Interviewer: What is the target?

Designer: It is a chromodomain of human chromodomain-helicase-DNA-binding protein 1, a chromatin remodeller. The binder is a 66-residue minibinder.

Interviewer: The target sequence is: ETIERFMDCRIGRKGATGATTTIYAVEADGDPNAGFEKNKEPGEIQYLIKWKGWSHIHNTWETEETLKQQNVRGMKKLDNYKKKDQETKRWLK

The starting binder is: EEERRRREREEAFIREIFRTLRLFILSEDFDIEEVLKFLRDLSKFASNRKVRIIIILLMKLFELLQ

A model of the two together, with the target as the first chain:
């Protein structure tokens, strides 16, 4: 699988990633991240991925660790996304 | 109970629709055709009648913005 674009970033419930996080799965089964509060339980950094060849209803939340373990293509885009996101947050302070 | 769980799923679905729309609108590369494709895809599997009506109204709104 190839990453087309990093759409968003969050601190989410550990394990609220993968196929259960698509908007299609959320309609059918609910949001695995529902009710998560980072001040009440540990979380993890998750990225919303648009996959090449798949429409936006197939976007998934994934961790950097899982993306590396699966050897997905397009990981250089993560470094660029992190720089862009970090610069945005500095300007908004 | 089962009715409350159904409402919770519907609310989560609606939240994710608007999260995704917000990401499109705030993007430097905002593309109305991409939004319309997303909404069409949603309309194929959204089961709740009120949510389908909302999706159709959103599609008409974005078509007017073209």
């Amino acid at each position: 699988e190839t990453i087309e674009r990093f759409m968003d970033c969050r601190i989410g419930r550990k394990g609220a990633t993968g196929a259960t996080t698509t908007i299609y799965a959320v309609e059918a089964d609910g949001d695995p991240n529902a009710g998560f509060e980072k001040n009440k339980e540990p979380g993890e950094i998750q990225y919303l991925i648009k996959w090449k060849g798949w429409s936006h209803i197939h976007n998934t939340w994934e961790t950097e660790e899982t993306l590396k373990q699966q050897n997905v293509r397009g990981m250089k885009k993560l470094d660029n996304y992190k720089k862009k996101d970090q610069e945005t947050k500095r300007w908004l302070k | 109970e089962e009715e409350r769980r159904r409402r919770e799923r519907e609310e989560a679905f609606i939240r994710e629709i608007f999260r995704t729309l917000r990401l499109f609108i705030l993007s430097e590369d905002f593309d109305i055709e991409e939004v319309l494709k997303f909404l069409r895809d949603l309309s194929k599997f959204a089961s709740n009648r009120k949510v389908r009506i909302i999706i159709i109204l959103l599609m008409k709104l974005f078509e007017l913005l073209q």

Where do they meet?

Designer: The site spans the target's helical residues Ile23, Tyr24, Glu27, His56 and Ile57, and its strand residues Arg5, Met7, Asp8 and Trp61. The binder faces it with its first two helices and adjoining loops. None of these binders has been made or tested; structures and binding outcomes alike are predictions.

Interviewer: The first step puts tyrosine in place of the binder's Phe13, histidine in place of Phe24, leucine in place of Asp41 and tyrosine in place of Ser47. What's the verdict?

Designer: Unfavourable, with far weaker predicted binding, so the start remains the parent sequence, the best design so far. There, Phe13 rests against target Ile23 and Glu27, and Phe24 against target His56, while Asp41 and Ser47 hydrogen-bond to target Ser55 and Glu27, respectively. The variant cannot be placed reliably on the target, and no single edit can be blamed.

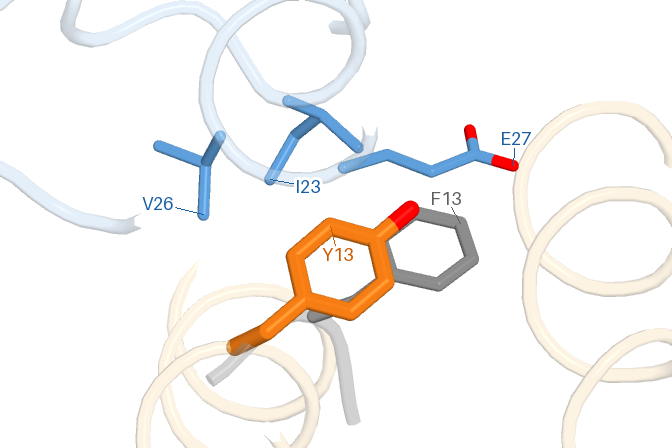
Tyrosine in place of Phe13 near target Ile23, Val26 and Glu27, with the old side chain gray, the new one orange and target residues blue. The close-ups each come from a single predicted structure, whose polar contacts are dashed; the description keeps to bonds found in a majority of the models.

Interviewer: Would aspartate in place of Glu16 be worth keeping?

Designer: No, predicted binding declines. Either acid on the first helix touches target Ile23 and sits near the like charge of target Asp31. Binder Phe38, however, loses its contact with that isoleucine, which may explain the cost.

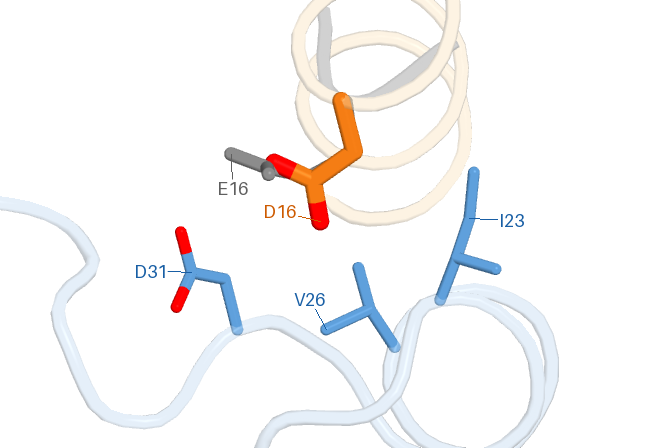
Aspartate in place of Glu16, with target Ile23, Val26 and Asp31.

Interviewer: Is the interaction likely to be reinforced by methionine in place of Phe13, isoleucine in place of Thr20, leucine in place of Ala46 and lysine in place of Ser47?

Designer: Yes, it is predicted to be reinforced, and this becomes the parent sequence. Met13 keeps the contacts with target Ile23 and Glu27. Ile20 grazes target Met7, Leu48, His56 and Asn59, where threonine has no lasting contact. In the loop, Ala46 only brushes target Glu27, whereas leucine settles against it and target Ile23 and Tyr24. Lys47 retains the backbone hydrogen bond to that glutamate but lacks serine's side-chain bond. Binder Arg9 also gains hydrogen bonds to the target backbone. Added nonpolar packing plausibly helps, though the edits share the credit.

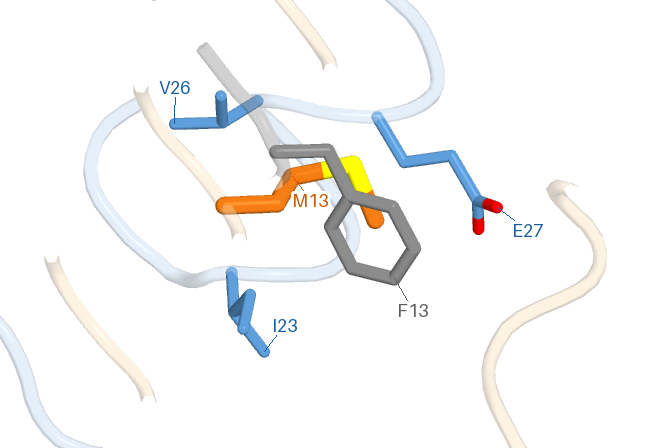
Methionine in place of Phe13, with target Ile23, Val26 and Glu27.

Interviewer: Rank histidine in place of Arg19 against the parent sequence. Which binds more strongly?

Designer: The parent sequence, by a wide predicted margin. Arg19, on the first helix, forms a salt bridge with target Asp8 and lies against target Trp61. Histidine manages only a hydrogen bond to the aspartate, and binder Arg9 loses its bonds to the target backbone. Shorter and mostly uncharged, histidine probably cannot replace arginine's reach and charge.

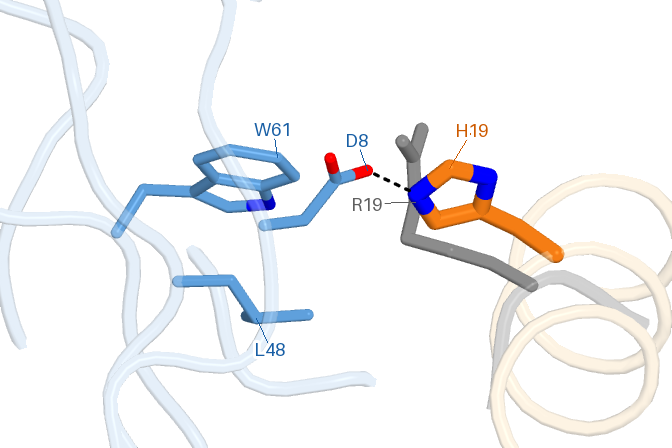
Histidine in place of Arg19, with target Asp8, Leu48 and Trp61.

Interviewer: Does phenylalanine in place of the binder's Leu23 improve binding?

Designer: No, it is predicted to be roughly neutral, so leucine stays. Leucine touches target Met7 from the first helix. The larger ring also reaches target Arg5, without apparent benefit.

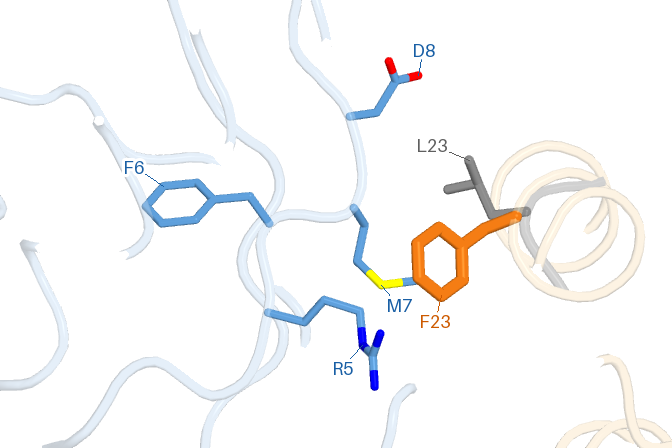
Phenylalanine in place of Leu23, with target Arg5, Phe6, Met7 and Asp8.

Interviewer: Is leucine in place of Phe24 something I'd regret ordering?

Designer: No, it slightly improves predicted binding and joins the parent sequence. Both side chains meet target His56 from the first helix. Binder Ile20 now reaches target Ile23, although binder Arg9 loses its hydrogen bonds to the target backbone. The smaller side chain may let the helix sit a little differently.

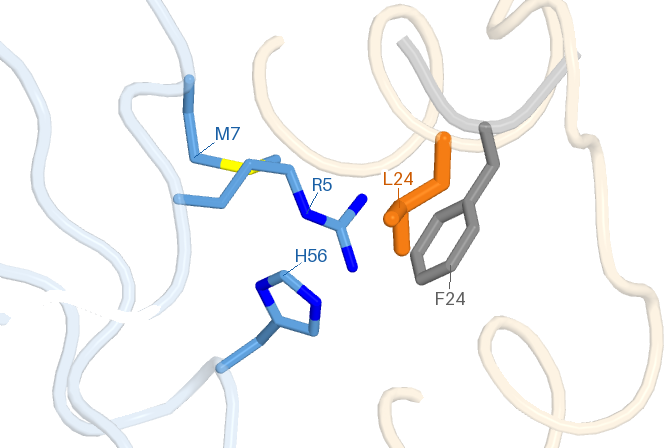
Leucine in place of Phe24, with target Arg5, Met7 and His56.

Interviewer: What's the verdict on aspartate in place of Glu16 in this parent sequence?

Designer: Neutral. Predicted binding is about unchanged, and glutamate stays. Both acids lie near target Asp31, and neither now leans on target Ile23. That may be why an edit that hurts the starting design is tolerated here.

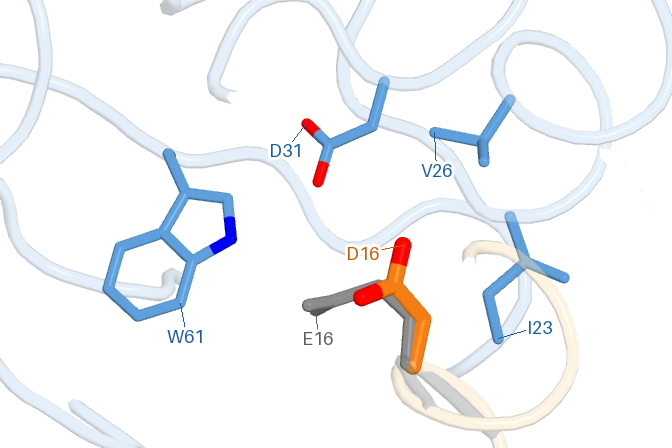
Aspartate in place of Glu16, with target Ile23, Val26, Asp31 and Trp61.

Interviewer: If asparagine in place of Glu34 were adopted, would it be worth keeping?

Designer: Not especially; computed binding barely changes, so it is left out. Glu34, on the second helix, makes a salt bridge with target Arg5 and a hydrogen bond with target His56. Asparagine loses both. It also removes a like charge near target Glu4, and the binder's Asp29 takes over the salt bridge, which may compensate.

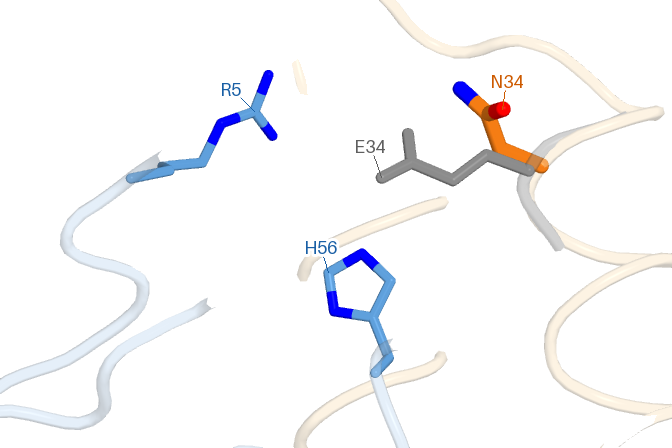
Asparagine in place of Glu34, with target Arg5 and His56.

Interviewer: The next step puts glutamine in place of Glu34, serine in place of Lys37, methionine in place of Phe45 and tyrosine in place of Lys47. Is the interaction likely to be reinforced?

Designer: No, it is predicted to be undermined, and the parent sequence stands. Gln34 gives up target Arg5 and His56, with binder Asp29 again pairing with the arginine. Ser37 loses a faint contact with target Ser55. Met45 still meets target Tyr24 and Ile57, and Tyr47 keeps the backbone bond to target Glu27. Similar losses are tolerated with Asn34, so the contacts identify no clear cause.

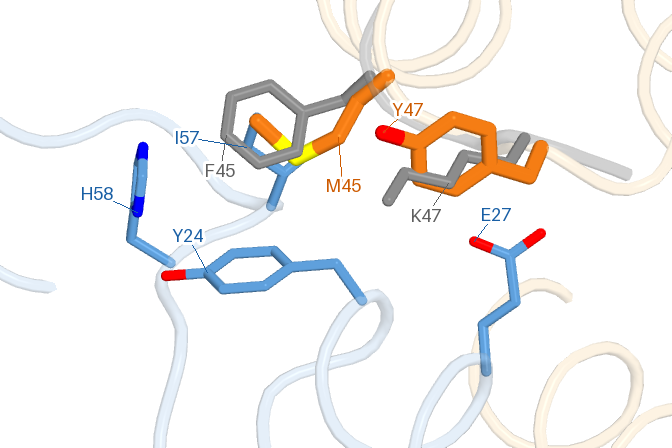
Methionine in place of Phe45 and tyrosine in place of Lys47, with target Tyr24, Glu27, Ile57 and His58.

Interviewer: Which binds more strongly, the parent sequence or a variant with arginine in place of Met13?

Designer: The parent sequence is predicted to be far stronger. Methionine lies against target Glu27; arginine does too, and adds a salt bridge. Meanwhile, binder Leu42 loses target Ile23, and binder Arg9 loses target Asp29. The new pairing may not repay those losses and the cost of stripping water from a charged group.

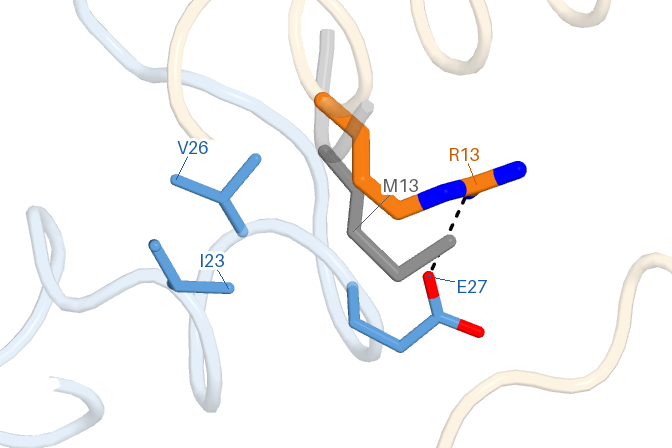
Arginine in place of Met13, with target Ile23, Val26 and Glu27.

Interviewer: Does threonine in place of Phe45 improve binding?

Designer: Yes, slightly, in the prediction, and it enters the parent sequence. From the end of the second helix, threonine touches target Tyr24 and Ile57 just as phenylalanine does. A large ring seems unnecessary here, but the contacts do not explain the gain.

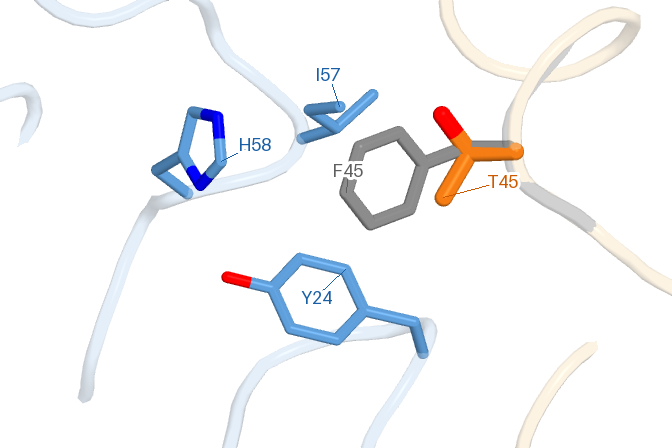
Threonine in place of Phe45, with target Tyr24, Ile57 and His58.

Interviewer: Would I regret ordering lysine in place of Leu46?

Designer: Probably; modelled binding gets far worse, so leucine stays. Lysine keeps the loop's contact with target Glu27 and adds a salt bridge, but binder Thr45 loses target Tyr24 and Ile57, and binder Ile20 loses target Asn59. Accommodating the charge may disturb more valuable packing.

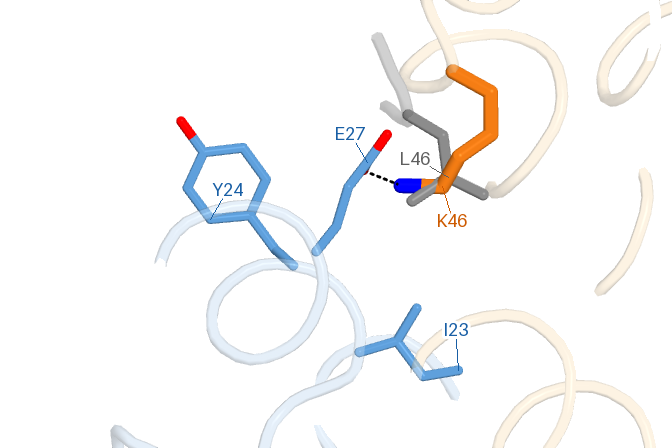
Lysine in place of Leu46, with target Ile23, Tyr24 and Glu27.

Interviewer: What's the verdict on aspartate in place of Asn48?

Designer: Neutral, with predicted binding about the same, and asparagine is retained. Both loop residues make a backbone hydrogen bond with target Glu27, which presumably depends little on the side chain.

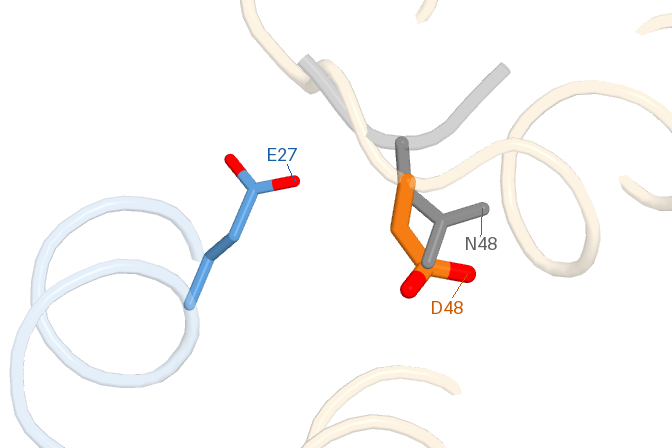
Aspartate in place of Asn48, with target Glu27.

Interviewer: Would glycine in place of Ile20 be worth keeping?

Designer: No, binding is expected to decline. Isoleucine reaches from the first helix to target Ile23, His56 and Asn59, while glycine holds none of them. Binder Ile17 also loses target Ile23. Removing the side chain probably leaves a gap, and glycine may loosen the helix.

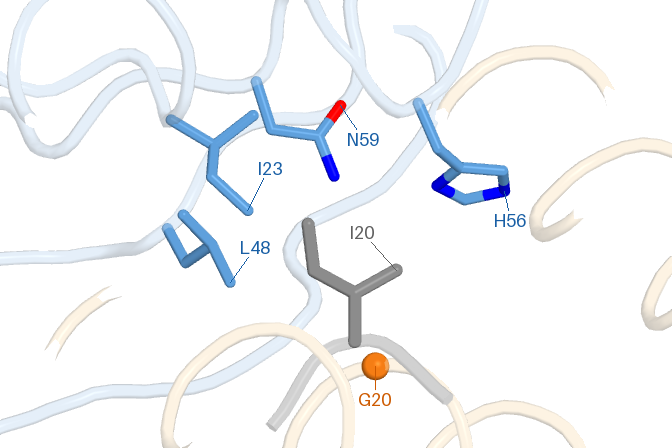
Glycine in place of Ile20, with target Ile23, Leu48, His56 and Asn59.

Interviewer: Which design comes out best overall?

Designer: The one carrying Met13, Ile20, Leu24, Thr45, Leu46 and Lys47. It is predicted to bind far better than the start, with a confidently modelled interface.

Its sequence is: EEERRRREREEAMIREIFRILRLLILSEDFDIEEVLKFLRDLSKTLKNRKVRIIIILLMKLFELLQ

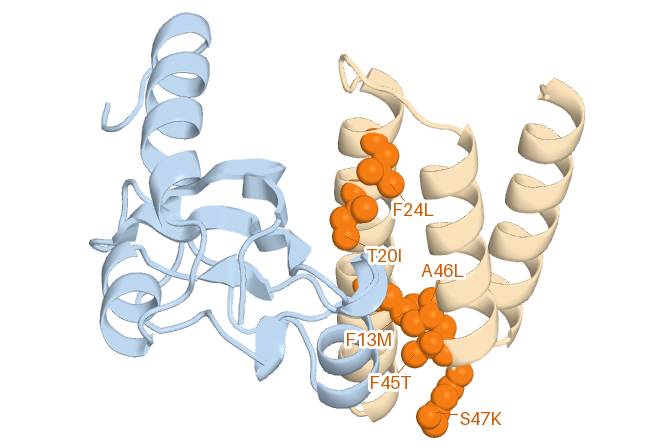
The final complex, with the target pale blue, the binder pale orange and side chains that differ from the start as orange spheres.

Interviewer: What does this target want from a binder?

Designer: The predictions favour nonpolar packing around target Ile23, His56 and Ile57. The binder supplies it through Ile17, Ile20, Leu24, Phe38 and Leu42, though of these only positions 20 and 24 are probed by edits. Isoleucine beats glycine at 20, and leucine at 24 and threonine at 45 each edge out phenylalanine. The predictions also favour arginine at binder position 19, spanning target Asp8 and Trp61.

Around target Glu27, they favour uncharged side chains such as the binder's Met13 and Leu46, alongside backbone hydrogen bonds at loop positions 47 and 48. They argue against histidine at 19, emptying position 20, and placing a positive charge at 13 or 46, where a new salt bridge comes with lost packing elsewhere and much weaker predicted binding.